Side-chain chemistry at the interface between a nanobody and an ESAT-6-like protein

A helical surface poses a particular chemical problem for a binder. Its backbone hydrogen-bonding groups are largely paired within the helices, so recognition depends heavily on matching the size, polarity and charge of the side chains that project from them. The target here is an ESAT-6-like protein from Mycobacteriaceae, whose helices mix small and aliphatic residues with polar and charged ones, and the binder is a nanobody of 113 residues.

Target sequence: MSQIRHSFAAIEGQLAEMTGTVAVLTAKREEMDSELTTWTNYWHGDAHEAANQFSRRVTSTLDNVITATNNYIKKANIANEEMRAQEATNAAQWA

Starting nanobody sequence: EVQLVESGGGVVQPGGSLRLSCVASRINFGIIAFAWYRQTPGNQRDWLATIASGGGTYYADSVKGRFTVSRDNAKNTVYLQMNSLRPEDTALYYCRDLINTYWGQGTLVTVSS

The predicted pose of the binder on its target:
Amino acid sequence: MSQIRHSFAAIEGQLAEMTGTVAVLTAKREEMDSELTTWTNYWHGDAHEAANQFSRRVTSTLDNVITATNNYIKKANIANEEMRAQEATNAAQWA
Amino acid sequence: EVQLVESGGGVVQPGGSLRLSCVASRINFGIIAFAWYRQTPGNQRDWLATIASGGGTYYADSVKGRFTVSRDNAKNTVYLQMNSLRPEDTALYYCRDLINTYWGQGTLVTVSS
């Protein structure tokens, strides 16, 4: 049996690491949004418009990554809890 | 449902200290990352500090060295220890569940002489 089954503790450790990443990304996303708003008030011209578009693409990408990561964390945690409840060793032998 | 209840706000003099608490009603508190934010009138929420499920902490530059975030998983509680408070720290303080994206109701901190 060479499937990628993990112990519950290892899965929980991976989830904890991912929630740490979400925490950092969320903090950086908010910091960037605040700085971008301030910056937009001071600058004009073609370079400013290009920087604006780039910054909006970055914050939009961060929002998408954060959302996707949060959805994965929620689903993985639910699955892990269900496996714990069913005594994971026995459940690991299923196809 | 996730519920987050902040407490510990109040009136304090400049240079003083307060400890805020955020009690979460969740079965899986141990995998949730939390953050503290503050808001002044005008709908400006500023990120302050984050604590990961594993205990790692992150701080905004404006509060680094003065604020400390911590958690007690046995009590389903996140804390924000605020030292060397300044009048500009006056705000409504929020706790946020970063995974389920829930906010608390907020607790008011007023720093004035």
């Amino acid at each position: 049996m060479s499937q990628i089954r993990h112990s519950f503790a290892a899965i929980e450790g991976q989830l904890a690491e991912m929630t740490g990443t979400v925490a950092v990304l969320t903090a950086k996303r908010e910091e960037m949004d605040s700085e971008l708003t301030t910056w937009t008030n001071y600058w004009h011209g073609d370079a400013h418009e290009a920087a604006n578009q780039f910054s909006r693409r970055v914050t939009s990408t961060l929002d998408n990554v954060i959302t996707a990561t949060n959805n994965y964390i929620k689903k993985a945690n639910i699955a892990n809890e269900e496996m714990r409840a069913q005594e994971a060793t026995n459940a690991a032998q299923w196809a | 449902e996730v519920q987050l209840v902040e407490s510990g706000g109040g009136v304090v003099q400049p240079g003083g200290s307060l400890r805020l608490s955020c009690v979460a009603s969740r079965i899986n508190f141990g995998i949730i990352a939390f953050a503290w934010y503050r808001q002044t009138p005008g709908n400006q929420r500023d990120w302050l500090a984050t604590i990961a499920s594993g205990g790692g902490t992150y701080y905004a530059d404006s509060v680094k060295g003065r604020f400390t975030v911590s958690r007690d998983n046995a009590k389903n509680t996140v804390y924000l220890q605020m030292n060397s408070l300044r009048p500009e720290d006056t705000a409504l303080y929020y706790c946020r569940d970063l995974i389920n994206t829930y906010w608390g109701q907020g607790t008011l901190v007023t720093v004035s002489s």

Nothing here is measured in the laboratory: structures and outcomes alike are computed predictions. Residues are numbered sequentially along each chain, not by an antibody numbering scheme. Each variant is built on, and compared with, the best design so far, called the baseline. All mutations are in the nanobody, whose three binding loops are CDR1, CDR2 and CDR3. The first baseline is the starting design, which cannot be placed on the target with confidence.

The variant with arginine in place of Ser53 and phenylalanine in place of Tyr58, both in CDR2, is predicted to bind the target worse. One mutation adds a long cationic side chain and the other removes a phenolic hydroxyl. Neither baseline nor variant has a reliable position on the target, so no contact can explain the decline, and the mutations are dropped.

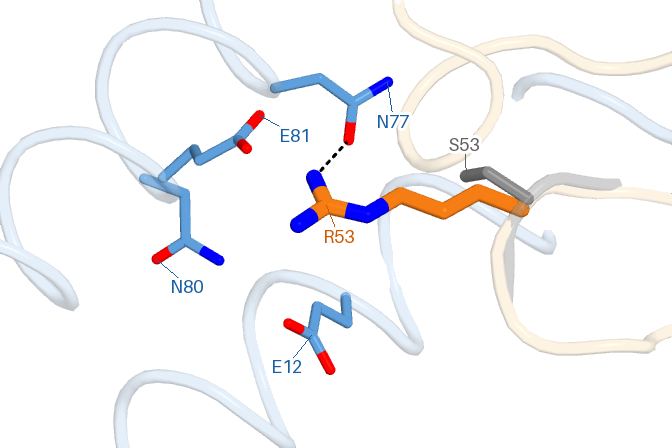
Arginine in place of Ser53 near target Glu12, Asn77, Asn80 and Glu81, with the old binder laid onto the new pose; in the close-ups the old side chain is gray, the new one orange and the target's residues blue. In every panel, a dashed line is a polar contact in that particular model; some don't hold up in repeat predictions, and the text doesn't count them.

Relative to the baseline, glycine in place of Ile31 in CDR1, together with phenylalanine in place of Tyr58, lowers the predicted affinity. Glycine gives up a branched hydrocarbon side chain and makes the backbone more flexible. The binding geometry stays unresolved, however, so the loss cannot be traced to that change.

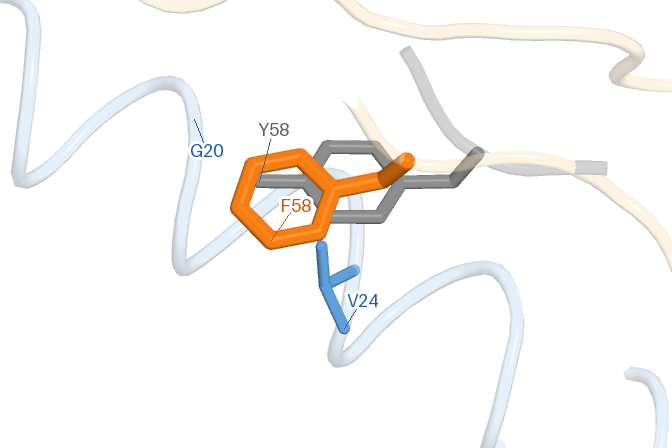
Phenylalanine in place of Tyr58, with target Gly20 and Val24.

Methionine in place of Ile27 in CDR1, phenylalanine in place of Tyr58 and isoleucine in place of Thr101 in CDR3 amount to a predicted loss for binding. The set removes hydroxyl groups and adds nonpolar surface without yielding a credible complex. Phenylalanine at 58 is common to every loss so far, but it always has companions, and its own effect is unknown.

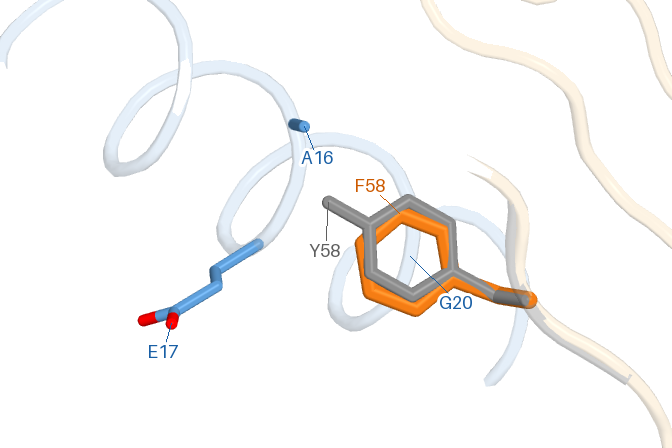
Phenylalanine in place of Tyr58 near target Ala16, Glu17 and Gly20, with the old binder laid onto the new pose.

The computed effect of aspartate in place of Ile99 and phenylalanine in place of Asn100 is to reduce binding. These CDR3 neighbours effectively trade character, the nonpolar one becoming charged and the polar one aromatic. With the placement still uncertain, there are no contacts from which to infer a cause.

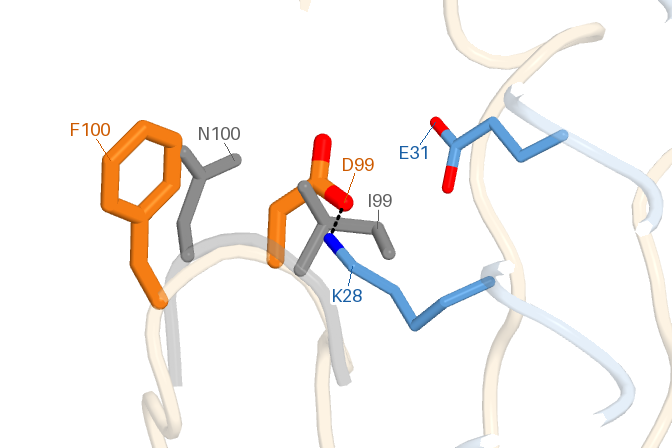
Aspartate in place of Ile99 and phenylalanine in place of Asn100 near target Lys28 and Glu31, with the old binder laid onto the new pose.

With asparagine in place of Ile31 and valine in place of Ile99, the modelled complex is probably looser than the baseline. Both mutations reduce hydrophobic surface, one in CDR1 and one in CDR3, but again no dependable interface emerges to explain the result. The starting design remains the baseline.

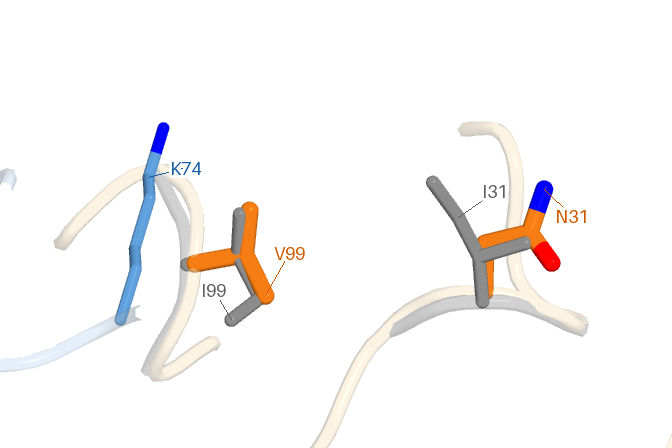
Valine in place of Ile99 and asparagine in place of Ile31, with target Lys74 and the old binder laid onto the new pose.

The variant with arginine in place of Gly30 in CDR1 and glutamine in place of Thr101 in CDR3 is predicted to bind the target better. The nanobody now takes up a defined position, in which Arg30 forms a salt bridge with target Glu12 and Gln101 just grazes target Asn70. Glycine has no side chain to offer a carboxylate, whereas arginine supplies reach, positive charge and hydrogen-bond donors. The salt bridge is thus the more plausible source of the gain, although the mutations are not tested apart. Both are carried forward in the new baseline.

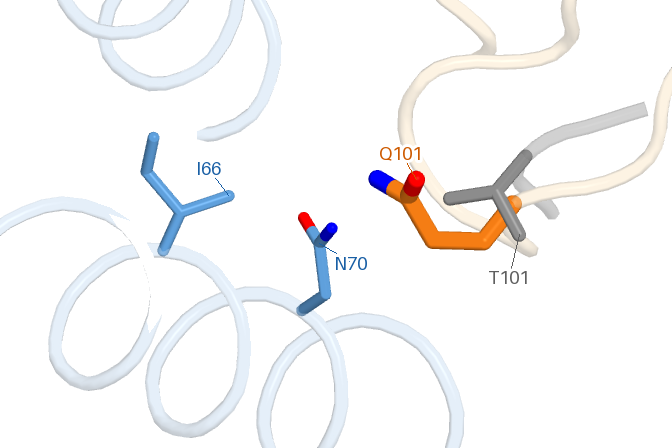
Glutamine in place of Thr101, with target Ile66 and Asn70.

Against this baseline, proline in place of Ala33 in CDR1, with arginine in place of Gly54 and leucine in place of Gly56 in CDR2, sharply lowers the predicted affinity. Ala33 lies in light contact with target Thr19 and Ala23, and neither glycine has a persistent partner. In the variant the defined placement is lost. Proline restricts the backbone and removes an amide hydrogen, which could distort a segment so close to the target, but replacing glycines can also strain a loop. This variant alone cannot separate those explanations, and it is discarded.

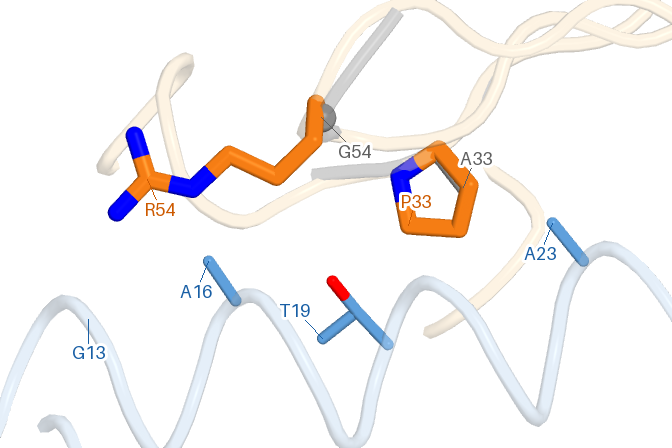
Arginine in place of Gly54 and proline in place of Ala33 near target Gly13, Ala16, Thr19 and Ala23, with the variant laid onto the earlier design's pose.

Arginine in place of Gly54, leucine in place of Gly56 and leucine in place of Tyr58 are together a large predicted gain for binding. Where Gly54 had no lasting contact, Arg54 lies along target Glu17, forms a salt bridge with it and donates a hydrogen bond to the backbone of target Gly13. Leu56 only brushes target Val24. Leu58 rests against target Val24 and Ala27 as the tyrosine did, offering a smaller, aliphatic partner to these small nonpolar residues. In CDR3, the nanobody's Leu98 shifts its packing from target Thr26 to Ala23.

Arg54 makes the most conspicuous new interactions, but the credit belongs to the set. Since Arg54 and Leu56 also occur in the preceding variant, that loss probably reflects Pro33, the retention of Tyr58, or both. All three mutations enter the baseline.

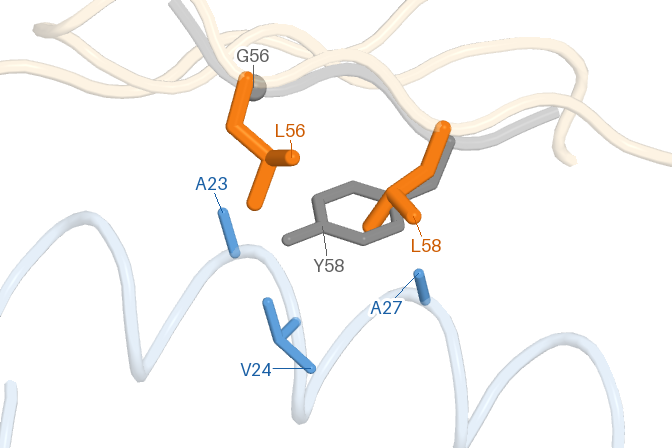
Leucine in place of Tyr58 and leucine in place of Gly56, with target Ala23, Val24 and Ala27.

Serine in place of Asn28 in CDR1, tyrosine in place of Arg54 and valine in place of Ile99 act to reduce the computed binding. Asn28 hydrogen-bonds to target Glu12 and Asn77, while the shorter serine reaches only Asn77. Tyr54 lies against target Ala16, Glu17 and Gly20, but loses the salt bridge and the bond to Gly13. Val99 keeps the backbone hydrogen bond to target Asn70 and the packing with Thr19, Asn70 and Ile73, yet no longer reaches Val22. Each mutation gives something up, and the new aromatic contact apparently does not compensate.

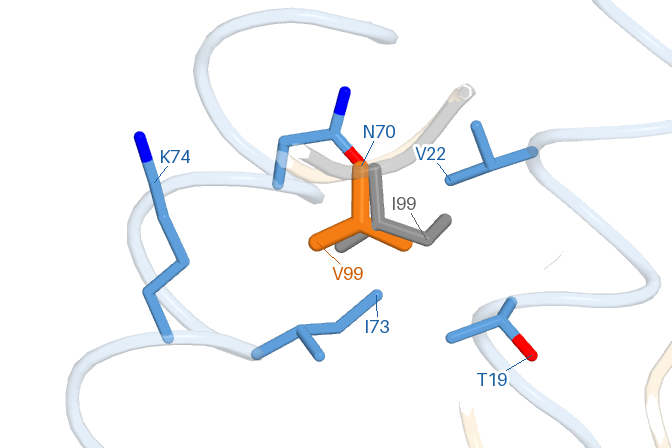
Valine in place of Ile99, with target Thr19, Val22, Asn70, Ile73 and Lys74.

A nanobody with asparagine in place of Ser53, aspartate in place of Arg54 and glycine in place of Gln101 is likely, by prediction, to be held more loosely than the baseline. Asn53 retains serine's hydrogen bond to the backbone of target Ala16, adds one to the backbone of Gly20 and sits against Ala16 and Thr19. Asp54, however, has no stable partner, as might be expected of an acid replacing the partner of target Glu17, and Gly101 gives up slight contacts with target Ile66 and Asn70.

Elsewhere, the nanobody's framework Trp47 gains contact with target Glu31, but Ile31 parts from target Glu12, Leu98 parts from target Ala23, and Ile99 loses its backbone bond to target Asn70. A richer set of contacts at one position can therefore accompany a poorer predicted interface overall.

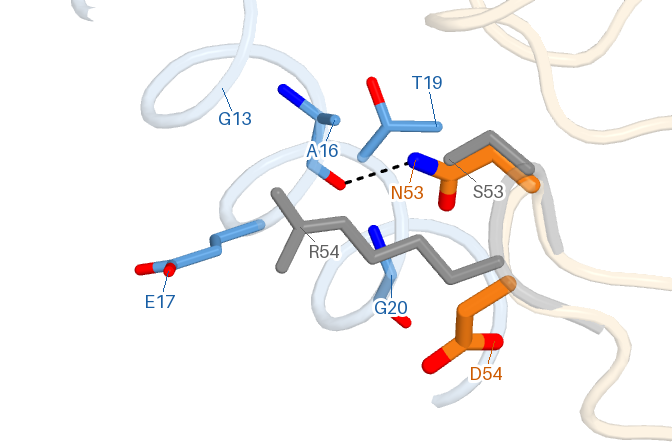
Asparagine in place of Ser53 and aspartate in place of Arg54, with target Gly13, Ala16, Glu17, Thr19 and Gly20.

The variant with glutamate in place of Asn28, leucine in place of Thr50 in CDR2 and asparagine in place of Ser53 is predicted to bind far worse. It can no longer be positioned reliably, so only the old contacts are informative. Glu28 puts a negative charge where asparagine bonded to target Glu12, and Leu50 adds bulk where threonine already met target Ala23. Repulsion and crowding are both plausible. Asn53 is compatible with a defined complex in the preceding variant, which makes it a less likely sole cause.

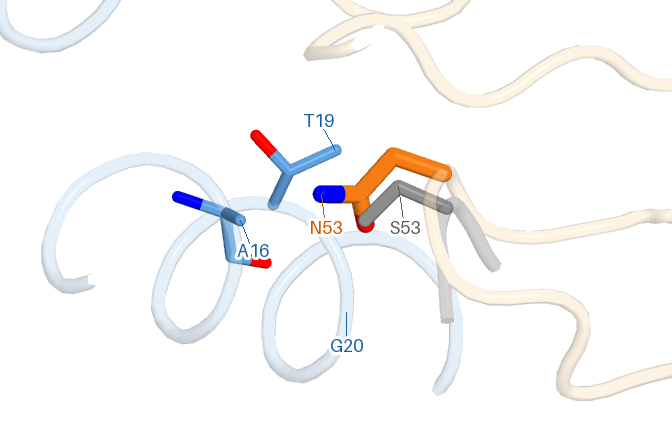
Asparagine in place of Ser53, with target Ala16, Thr19 and Gly20.

Compared with the baseline, glutamine in place of Ser53, methionine in place of Leu56 and arginine in place of Leu98 greatly lower the predicted affinity. Here too the placement becomes uncertain. In the baseline, Leu98 meets target Ala23 and bonds through its backbone to target Asn70, so arginine brings a charge to a nonpolar contact. Glutamine may also be too long for the close approach of Ser53 to target Ala16. Leu56 has only a marginal contact with target Val24 to lose, though none of the three can be singled out.

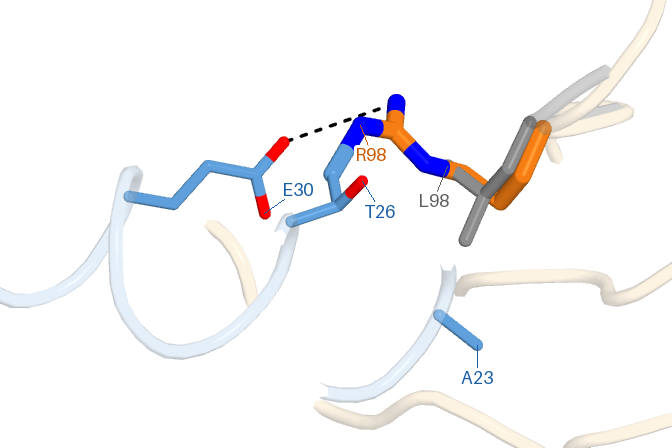
Arginine in place of Leu98, with target Ala23, Thr26 and Glu30.

Histidine in place of Arg30, histidine in place of Arg54 and tryptophan in place of Leu58 make for a large predicted loss, with no trustworthy binding geometry. Histidine is shorter than arginine and mostly uncharged at neutral pH, so it is unlikely to sustain the salt bridges to target Glu12 and Glu17. Any relief from removing Arg30's charge near target Arg84 appears insufficient. Tryptophan may additionally be too large for the contact with target Val24 and Ala27.

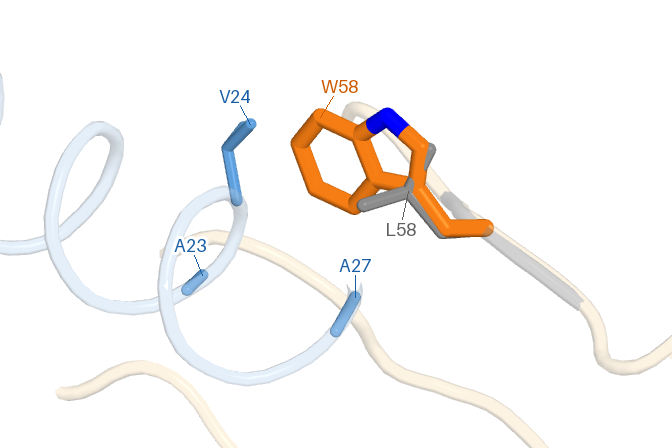
Tryptophan in place of Leu58 near target Ala23, Val24 and Ala27, with the variant laid onto the earlier design's pose.

What isoleucine in place of Leu98 and leucine in place of Gln101 do is reduce the computed binding substantially. Ile98 keeps the contact with target Ala23 and the backbone bond to Asn70, and also reaches Thr26. Leu101 still skims target Asn70, losing only a faint contact with Ile66. These small differences do not explain so large a decline, and the baseline is retained.

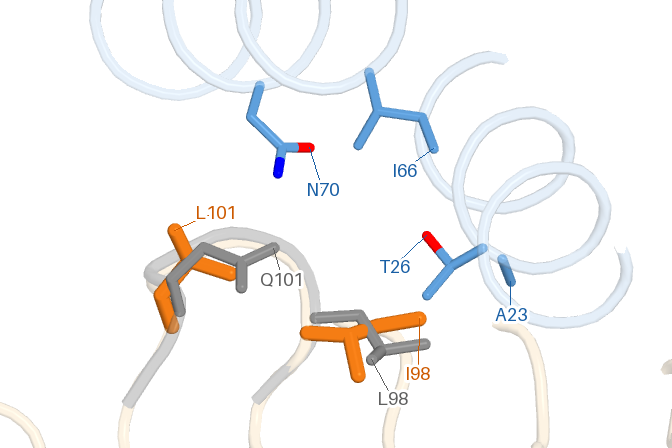
Isoleucine in place of Leu98 and leucine in place of Gln101, with target Ala23, Thr26, Ile66 and Asn70.

With threonine in place of Ile31 and tyrosine in place of Asn100, the modelled complex is probably much looser than the baseline. Ile31 nestles among target Glu12, Leu15, Ala16 and Asn77. Threonine preserves the backbone hydrogen bond to target Thr19 but none of that packing, and nearby Asn28 loses its bonds to target Glu12 and Asn77. Tyr100 lies against target Lys74 as asparagine did, and Arg54 picks up a contact with target Ala16. The damage is concentrated in CDR1, which suggests, without proving, that the hydrophobic bulk of Ile31 helps to seat this loop.

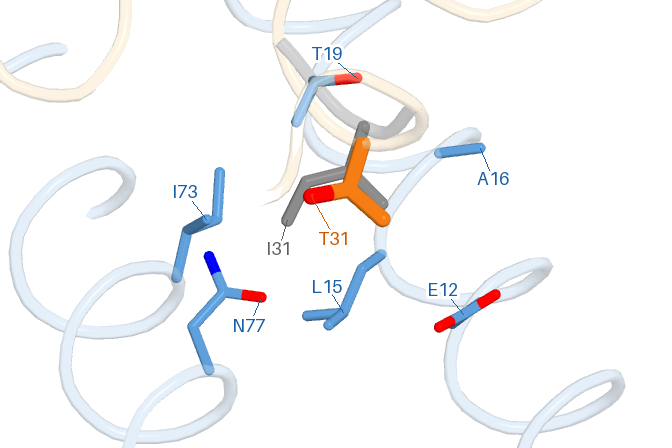
Threonine in place of Ile31, with target Glu12, Leu15, Ala16, Thr19, Ile73 and Asn77.

The variant with tyrosine in place of Arg30, aspartate in place of Ser53 and isoleucine in place of Arg54 is predicted to bind the target far worse. Neither Tyr30 nor Ile54 maintains contact, so the salt bridges to target Glu12 and Glu17 disappear, along with the bond to Gly13. Asp53 merely grazes target Ala16, as its carboxylate cannot replace serine as a hydrogen-bond donor. The nanobody's Asn28 and Ile31 also lose their hold on target Glu12, while Leu56 gains contact with target Gly20. The likely reading is that neutral bulk and added negative charge suit this acidic stretch poorly.

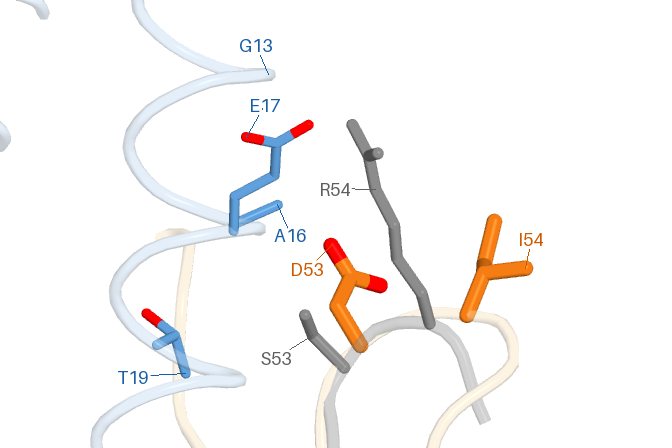
Isoleucine in place of Arg54 and aspartate in place of Ser53, with target Gly13, Ala16, Glu17 and Thr19.

The best design overall is thus the one carrying Arg30, Arg54, Leu56, Leu58 and Gln101. It is predicted to bind far better than the starting nanobody, although its modelled interface is only moderately confident.

Final nanobody sequence: EVQLVESGGGVVQPGGSLRLSCVASRINFRIIAFAWYRQTPGNQRDWLATIASRGLTLYADSVKGRFTVSRDNAKNTVYLQMNSLRPEDTALYYCRDLINQYWGQGTLVTVSS

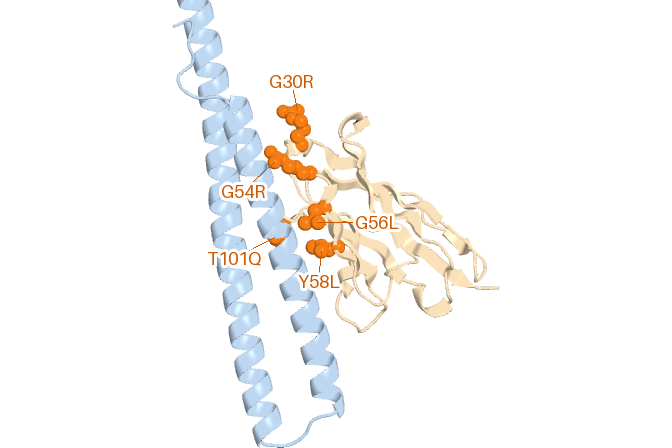
The whole final complex, with the target pale blue, the binder pale orange and the side chains that differ from the start shown as orange spheres.

The predictions favor a binder that answers the target's glutamates with long cationic side chains: Arg30 for Glu12, Arg54 for Glu17, and the unchanged Arg96 for Glu30, which framework Tyr37 and Trp47 also contact. Around the charges they favor aliphatic packing, with Ile31 against target Leu15 and Ala16, Leu58 against Val24 and Ala27, Leu98 against Ala23, and Ile99 against Thr19, Val22 and Ile73. Compact polar residues complete the fit, Asn28 bonding to target Glu12 and Asn77, Ser53 to the backbone of Ala16, and Thr50 resting on Ala23. Backbone hydrogen bonds tie Ile31 to target Thr19, and Leu98 and Ile99 to target Asn70.

The predictions disfavor replacing Arg30 or Arg54 with neutral or acidic residues, introducing acids at nanobody positions 28 or 53, and shrinking Ile31 or Ile99. Proline at 33, extra bulk at 50 or 58 and changes to Leu98 also warrant caution. Because every variant combines mutations, these preferences remain inferences, best supported where the modelled contacts and repeated outcomes agree.